# Side-chain swaps in a minibinder for molybdopterin-guanine dinucleotide biosynthesis protein B

The target is molybdopterin-guanine dinucleotide biosynthesis protein B from Bacillales.

Target sequence: MAMGKHCPVLQIVGYKGSGKTTLMEKLIHTASQKGLRVASIKHHGHGGPPEPFHTDSDRHAHAGSVIAAVEGNGVLQLQAKQTENWNLVDLIDFYQFFQPDIIFVEGYKHTNYPKVVLLRTEEDKTLFQICETIICSISENNAEAAAQNVPHFSKAQEPEYLAYLLKKVGEYYELF

Starting binder sequence: RKSFRELMDLMYKSPEKREIVEKMMERFPDIPESVILAIFVLKMLDAQNRGLDLEKVDYEKLLTEFFEEMQQ

Backbone model:
Amino acid sequence: MAMGKHCPVLQIVGYKGSGKTTLMEKLIHTASQKGLRVASIKHHGHGGPPEPFHTDSDRHAHAGSVIAAVEGNGVLQLQAKQTENWNLVDLIDFYQFFQPDIIFVEGYKHTNYPKVVLLRTEEDKTLFQICETIICSISENNAEAAAQNVPHFSKAQEPEYLAYLLKKVGEYYELF
Amino acid sequence: RKSFRELMDLMYKSPEKREIVEKMMERFPDIPESVILAIFVLKMLDAQNRGLDLEKVDYEKLLTEFFEEMQQ
């Protein structure tokens, strides 16, 4: 397998309370129902490490292990620390060991993968200035929130935007 | 200092490291190759972060100890 190649990636970006986690869950479910091997990554935007697992691997990490793991019935829980923050490119490369068909990424709004933007209010349109490679936007209203000639959906149009997102990310990578 | 991708490439290009992976698969038949490879590159990254010479690290020992502990 060629190194540096990765499966399709779709980012879900938006400010707190925009519904990112809900959309993540629905995308994961929809892609899994289509038979895809789905992986996910979330950026922890509030300082400090993510919430612990409360498992033996967590106890090893607290004791000072920089890499700790526990496995049971095919479920691996892994913690890996390093001095610098993990960057998204490295995380995506790491994920390829597990051969996912698609990775959904919650956050990392300054990176340049295809993304959907969730808008709470008109103030959130600043995301169009920050983010690149936007394939659509979603908001509570059908208002004229869309910019830059990308489709815009209301949250009431869930079947439409779920289908659109999976179709567009597949087209972007020339796959499924 | 090597990037994560460069460490992955170094692992894949090395016949010695490939032999270590094969030994781990034999010793730990219930652990998928993907997990062995993933932990291997993480151990290389950790060694690099500690300033160790990547060519002098005993990866066979490190991986054996890690997977023995993981399965207890």
């Amino acid at each position: 397998m060629a190194m540096g190649k990765h499966c399709p990636v779709l980012q879900i970006v938006g400010y707190k309370g925009s519904g990112k986690t809900t959309l993540m869950e629905k995308l994961i479910h929809t892609a899994s129902q289509k038979g895809l091997r789905v992986a996910s990554i979330k950026h922890h935007g509030h300082g400090g490490p993510p919430e612990p697992f409360h498992t033996d691997s967590d106890r090893h990490a607290h004791a000072g292990s920089v890499i700790a793991a526990v496995e049971g019935n095919g479920v691996l829980q892994l913690q890996a620390k390093q001095t610098e923050n993990w960057n998204l490119v490295d995380l995506i490369d790491f994920y390829q060991f597990f051969q996912p068909d698609i990775i959904f990424v919650e956050g990392y709004k300054h990176t340049n993968y295809p993304k959907v933007v969730l808008l709470r209010t008109e103030e959130d349109k600043t995301l169009f200035q920050i983010c690149e490679t936007i394939i659509c936007s979603i908001s509570e209203n059908n208002a004229e929130a869309a910019a830059q000639n990308v489709p815009h959906f209301s949250k009431a149009q869930e079947p439409e935007y779920l289908a659109y997102l999976l179709k567009k990310v597949g087209e972007y990578y020339e796959l499924f | 200092r090597k990037s994560f991708r460069e460490l992955m490439d170094l692992m894949y290009k090395s016949p010695e490291k490939r032999e270590i992976v094969e030994k781990m698969m034999e010793r730990f038949p219930d652990i998928p190759e993907s997990v062995i490879l993933a932990i291997f590159v993480l151990k290389m990254l950790d060694a690099q972060n500690r300033g160790l010479d990547l060519e002098k690290v005993d990866y066979e020992k490190l991986l054996t100890e890690f997977f023995e502990e993981m399965q207890q």

All structures here are computed, so every effect on binding is a prediction rather than a measurement.

## Helix 1 and the contacts around target I67

The first design is R5→L + F66→V. In the starting binder, R5 on helix 1 forms a salt bridge with target D93, while F66 on helix 4 rests on the target's strand residues I67 and A69. Predicted affinity decreases sharply, and the modeled complex has no reliable arrangement. Leucine cannot pair with a charge and valine has less reach than phenylalanine, so either swap could be responsible. The starting binder remains the incumbent, the best design so far.

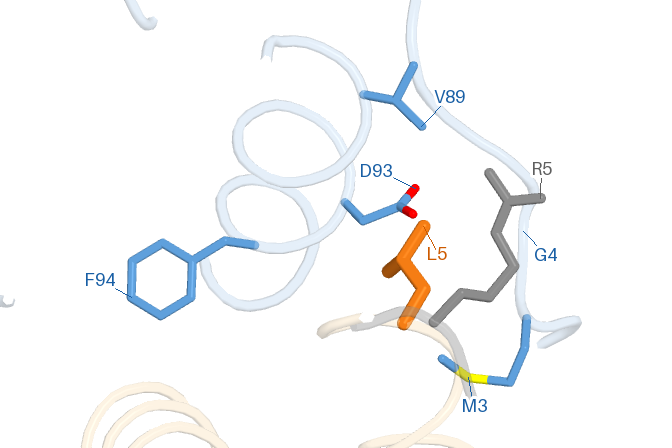
R5→L, laid onto the earlier design's pose, with the old side chain gray, the new one orange, and target residues including M3, G4 and D93 blue. These views use one predicted model apiece and draw its polar contacts as dashes; a bond that most other predictions lack is treated as absent in the text.

Next comes D9→E + K43→I. Binder D9, on helix 1, only grazes target M3, and K43, on helix 3, lies against target I67. The pair decreases predicted affinity. The longer E9 now reaches M3 properly, but I43 keeps little contact with I67. A short, branched side chain may be a poor substitute for lysine's long stem here, despite being more hydrophobic.

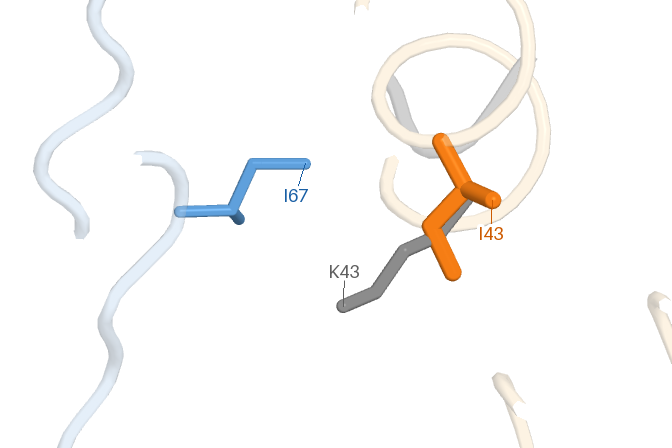
K43→I beside target I67.

M8→Y + Y12→L changes neighboring turns of helix 1, where both binder residues touch target F97 and M8 also meets target D93. The result is a large decrease in predicted affinity, with no dependable placement of the binder. A rigid tyrosine may not fit where flexible methionine did, though the loss of the ring at position 12 could matter too.

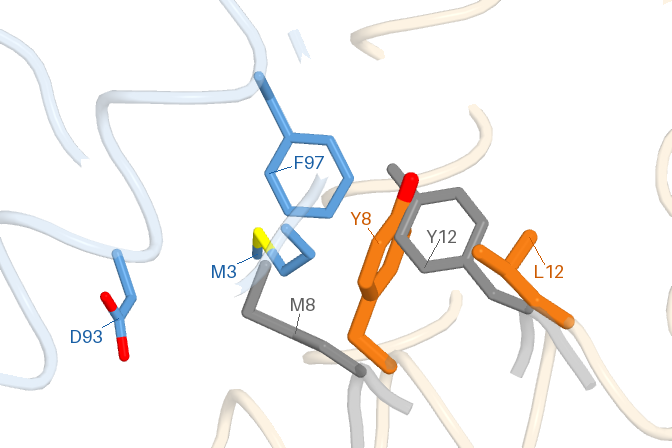
M8→Y + Y12→L with target M3, D93 and F97.

## Helix 3 and the target's phenylalanine patch

In K13→S + S34→N, the first swap replaces a helix 1 lysine that has no lasting contact with the target. The second replaces a helix 3 serine sitting against target F98. Predicted affinity increases, and both swaps enter the incumbent. S13 still has no steady partner, whereas N34 forms a hydrogen bond to the backbone of target F97. That bond is the likelier source of the gain, although the swaps are not tested separately. Even a hydrophobic patch has backbone groups that a polar side chain can use.

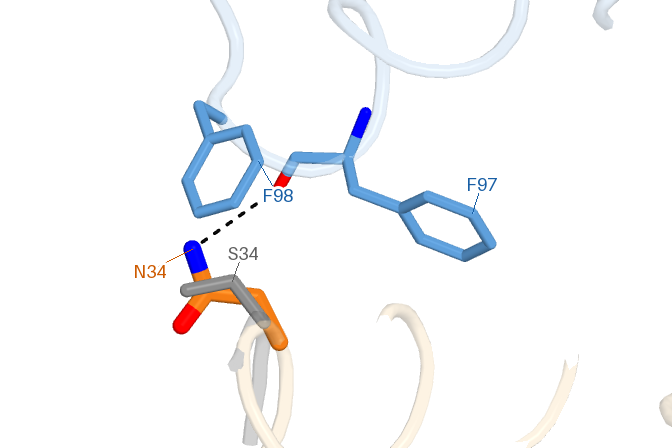
S34→N next to target F97 and F98.

M8→H + A38→M alters the binder methionine that touches target D93 and F97, along with a helix 3 alanine nestled among target F94, F97 and F98. Here predicted affinity decreases steeply. H8 contacts target M3 and F97, and M38 adds target L78 to its neighbors, but binder M11 and V41 both lose F97. The longer side chain at 38 may prop the surfaces apart, gaining a contact of its own at the expense of others.

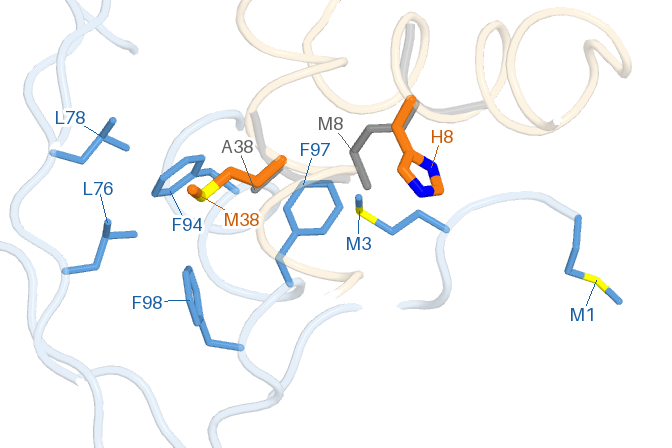
M8→H + A38→M amid target M3, L78, F94, F97 and F98.

A38→G + V41→F removes the same alanine's methyl group from the phenylalanine patch and enlarges V41, which touches target F97 from one turn along helix 3. A large decrease in predicted affinity follows. F41 reaches target F94 and F97, but G38 hardly meets them. Binder F4 also loses target D93 and F94, and binder E69 loses target H60. Glycine may leave a gap and loosen the helix, or the new ring may shift the binder.

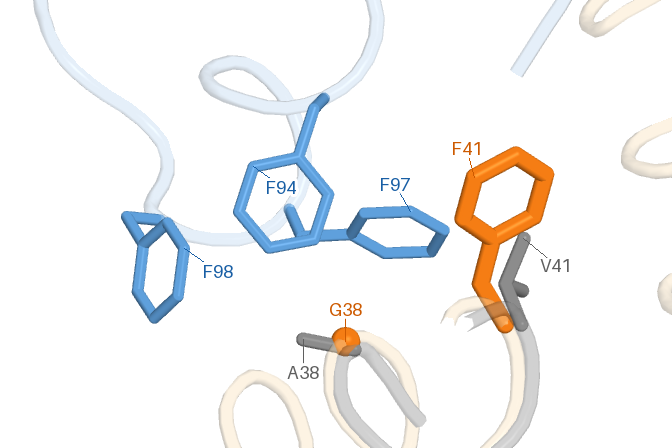
A38→G + V41→F facing target F94, F97 and F98.

## The target's strands and the helix beside them

With D46→L + M70→I, the changes face the target's strands. Binder D46, on helix 3, brushes target V66 and I67, while M70, on helix 4, covers target A69 and V70. Predicted affinity decreases. L46 settles against I67 and binder F4 picks up target F97, but I70 retains only A69. Methionine's lost reach may outweigh these gains, though the contacts do not settle it.

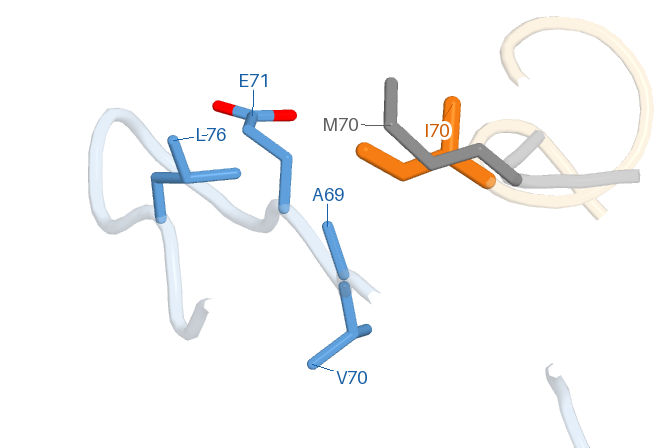
M70→I near target A69, V70, E71 and L76.

F4→K + A38→Y replaces a helix 1 ring that leans on target D90, D93 and F94, plus the alanine facing target F94, F97 and F98. This design decreases predicted affinity greatly and yields no trustworthy bound structure. Tyrosine is probably too bulky for the alanine's space, and lysine brings a charge to a partly hydrophobic site. Any attraction to the nearby aspartates is not enough to rescue the pair.

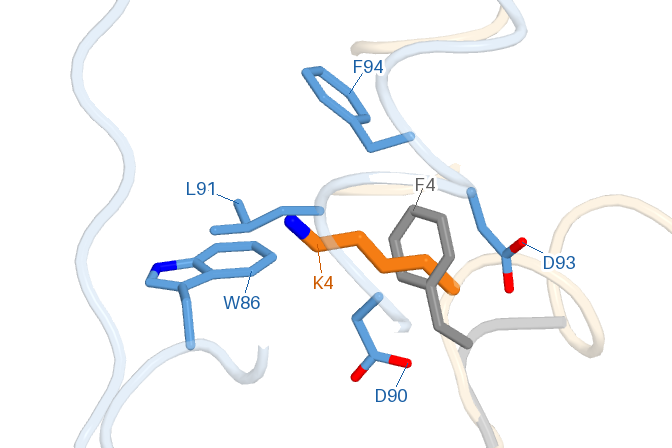
F4→K, laid onto the earlier design's pose, with target W86, D90, D93 and F94.

Both swaps in A38→V + L42→W add bulk to helix 3. A38 faces the phenylalanine patch, and L42 sits between the target's strands and helix, touching its I67, L78, A80, W86 and F94. Predicted affinity decreases sharply, and the binder's position becomes uncertain. Both sites are already closely surrounded, so overcrowding is a plausible cause.

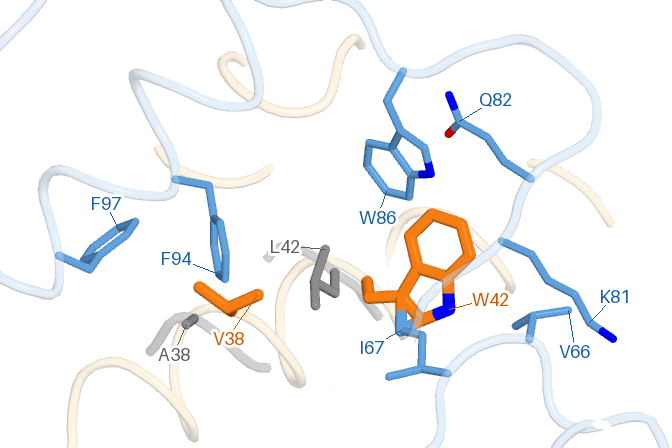
A38→V + L42→W with target I67, Q82, W86, F94 and F97.

L37→Q + K43→H also stays on helix 3, where L37 touches target F97 and K43 touches target I67. The design increases predicted affinity and becomes the incumbent, carrying both swaps forward. Q37 and H43 keep the same partners, and binder R5 loses a contact with target G4, so the contacts do not explain the gain. These may be rim positions, where a side chain benefits from tolerating water while touching a hydrophobic neighbor.

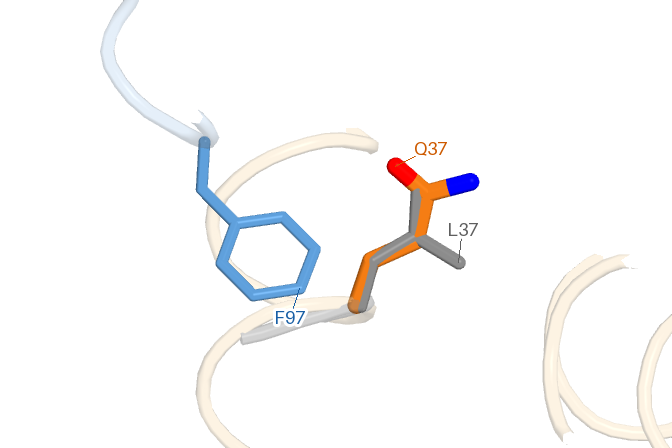
L37→Q alongside target F97.

## Around target Q82 and W86, and along the rim

In F4→N + L45→F, the binder gives up the ring that contacts target W86, D90, D93 and F94, and gains one on helix 3, where L45 touches W86. Predicted affinity decreases by a wide margin. N4 hydrogen-bonds to D90 and stays near D93 but no longer touches W86 or F94, while F45 contacts target Q82 and W86. The new hydrogen bonds probably fail to repay the lost hydrophobic contact, since polar groups must shed water to form them.

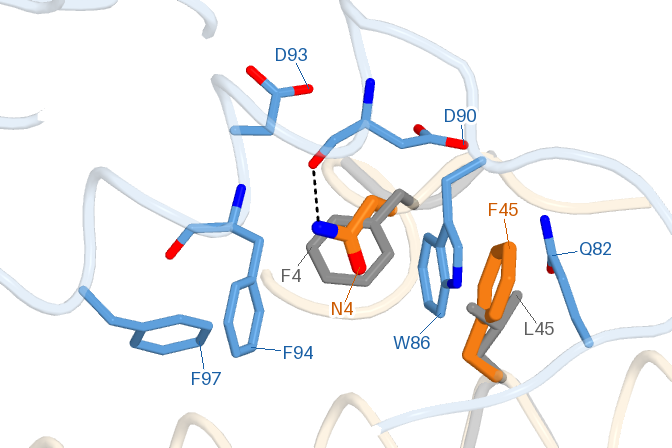
F4→N + L45→F around target Q82, W86, D90, D93 and F94.

N34→Q + N49→A changes asparagines toward opposite ends of helix 3. N34 hydrogen-bonds to the backbone of target F97, and N49 to target Q82. Together the swaps bring a large decrease in predicted affinity. Q34 still touches F97 but makes no hydrogen bond, and A49 has no stable contact, although binder L45 now meets Q82. Losing these bonds is the likely cost. Glutamine carries the same amide as asparagine, but its extra carbon may put that group out of position.

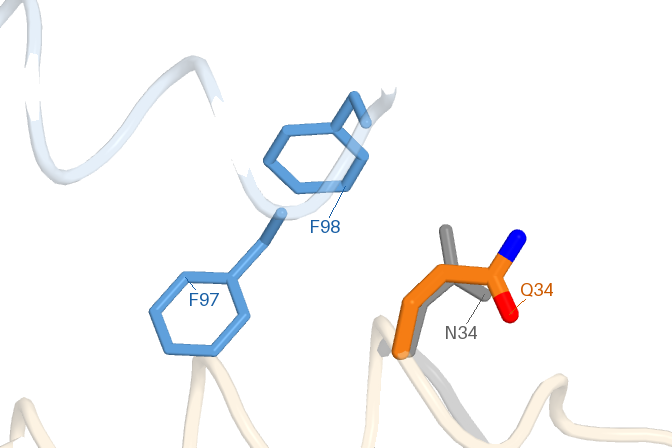
N34→Q beside target F97 and F98.

The next design is Q37→P + F66→L. Binder Q37 lies against target F97, and F66 spans target I67, A68 and A69. Predicted affinity decreases. P37 keeps F97, but L66 loses A69 and binder L42 loses target L78, even as helix 1 gains contacts with target D93 and F97. Leucine may cover the strand less well than a flat ring, and proline, which lacks a backbone NH, may disturb helix 3.

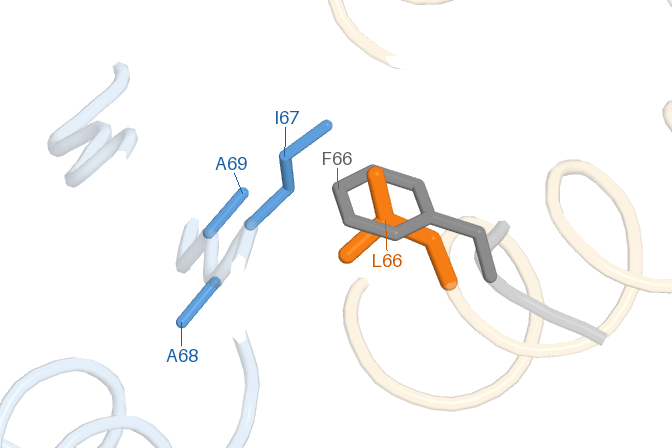
F66→L over target I67, A68 and A69.

## Helices 1 and 3 around target D93 and F94

L42→A + E69→L shortens the binder leucine surrounded by target I67, L78, A80, W86 and F94, and replaces a helix 4 glutamate that rests on target H60. Predicted affinity decreases heavily. A42 only skims I67, and L69 scarcely reaches H60. New contacts from binder F4 to target F97 and from binder M70 to target L76 do not compensate. A cavity left in the middle of the interface is probably the larger problem.

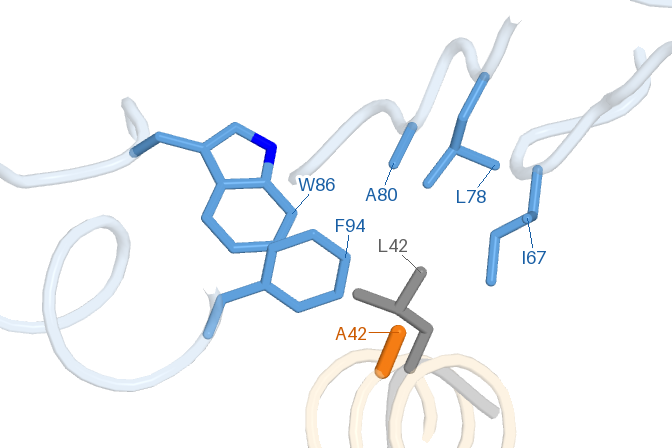
L42→A among target I67, L78, A80, W86 and F94.

F4→M + Y12→F lies entirely on helix 1. In the incumbent, F4 contacts target W86, D90, D93 and F94, while Y12 makes only a glancing contact with target F97. Predicted affinity increases, and both swaps are kept. M4 holds the same neighbors and adds a backbone hydrogen bond to D90, and F12 sits against target M3 and F97. Binder R5 gains contact with target M3 and D93, as does binder V41 with target F94. A flexible hydrophobic chain at 4 and a ring without a hydroxyl at 12 may together let the helix seat more closely.

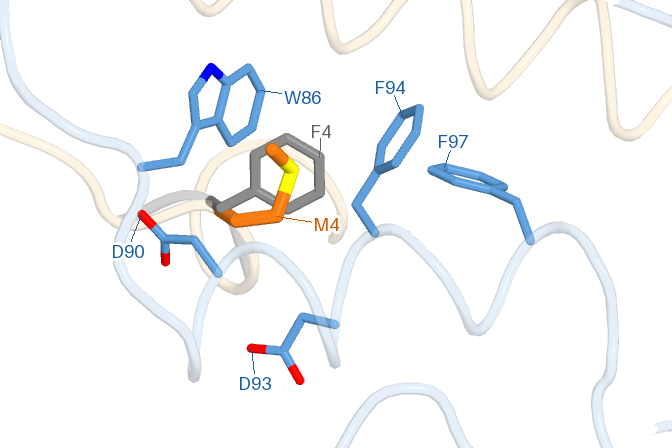
F4→M with target W86, D90, D93, F94 and F97.

A38→V + V41→S changes two helix 3 residues that now both touch target F94 and F97. The decrease in predicted affinity is large. V38 adds target F98, but S41 loses F94, binder I39 loses target L78, and binder R5 loses target M3. As with the other enlargements at 38, valine may act as a wedge. Serine also offers the aromatic patch less hydrophobic surface, so the cost may be shared.

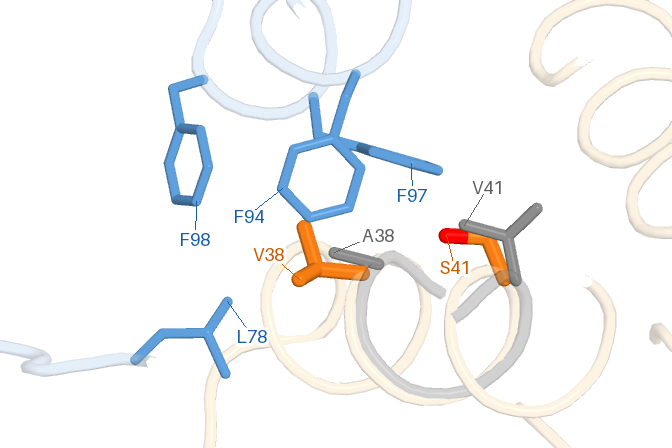
A38→V + V41→S near target L78, F94, F97 and F98.

In R5→P + L42→I, the outgoing arginine touches target M3 and G4, hydrogen-bonds to the backbone of target K5 and pairs with target D93. Binder L42 fills its usual site among target I67, L78, A80, W86 and F94. Predicted affinity decreases markedly. P5 keeps only M3, and I42 loses L78 and W86. Binder M4 loses F94 and its bond to target D90, and binder N49 loses its bond to target Q82. Proline cannot replace arginine's polar interactions, and isoleucine, though the same size as leucine, may branch in the wrong place.

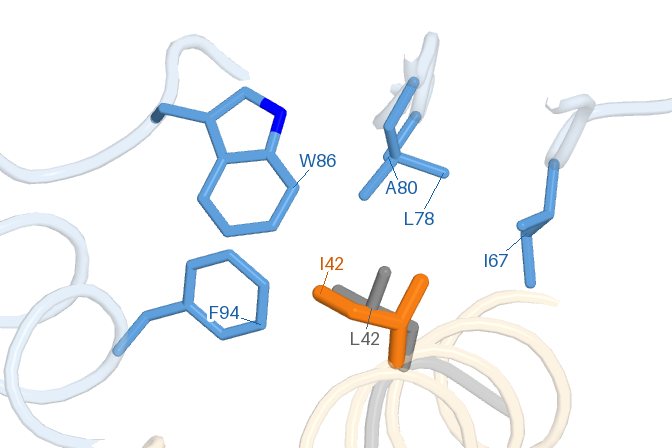
L42→I among target I67, L78, A80, W86 and F94.

R5→E + L42→P revisits the arginine paired with target D93 and the leucine lodged between the target's strands and F94. Predicted affinity decreases sharply, and no convincing binding mode emerges. Glutamate would be expected to repel D93, and proline could kink the middle of helix 3. Either might be enough to disrupt the interface.

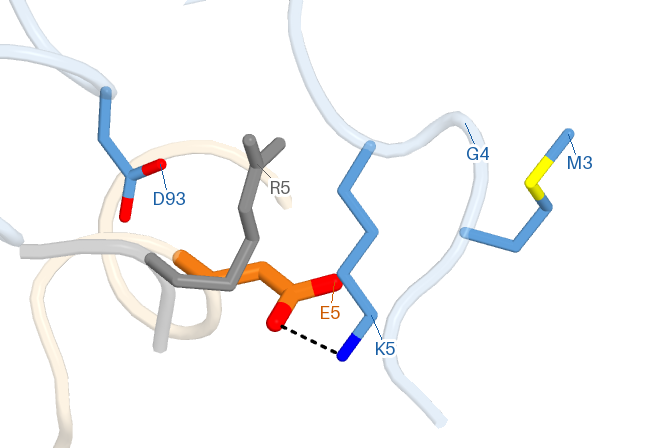
R5→E near target M3, G4, K5 and D93.

## What this target wants from a binder

The best design overall carries F4→M + Y12→F + K13→S + S34→N + L37→Q + K43→H. Its predicted affinity is far higher than that of the starting binder, and its interface is modeled with confidence.

Final binder sequence: RKSMRELMDLMFSSPEKREIVEKMMERFPDIPENVIQAIFVLHMLDAQNRGLDLEKVDYEKLLTEFFEEMQQ

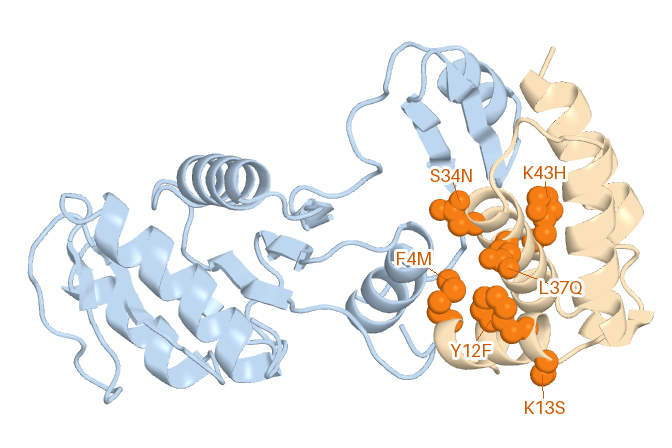
The final complex, with the target pale blue, the binder pale orange and the side chains that differ from the start shown as orange spheres.

The predictions favor a closely fitted hydrophobic center on binder helix 3: alanine at 38 and valine at 41 against target F94 and F97, and leucine at 42 between the target's strands and helix. On helix 1 they favor methionine at 4 beside target W86 and F94, with methionine at 8 and phenylalanine at 12 around target F97. On helix 4, phenylalanine at 66 and methionine at 70 cover the strand around target A69.

Around that center, the favored binder residues are polar: arginine at 5 for target D93, asparagine at 34 for the backbone of target F97, asparagine at 49 for target Q82, and glutamine and histidine at 37 and 43.

The predictions argue against resizing binder position 38, reshaping 42, putting a polar side chain at 4, removing the positive charge at 5 or introducing proline into the contact helices. Because the swaps come in pairs, each single-position preference is an inference. Across the designs, a new contact is a poor guide on its own, and it pays to check what the neighboring residues lose.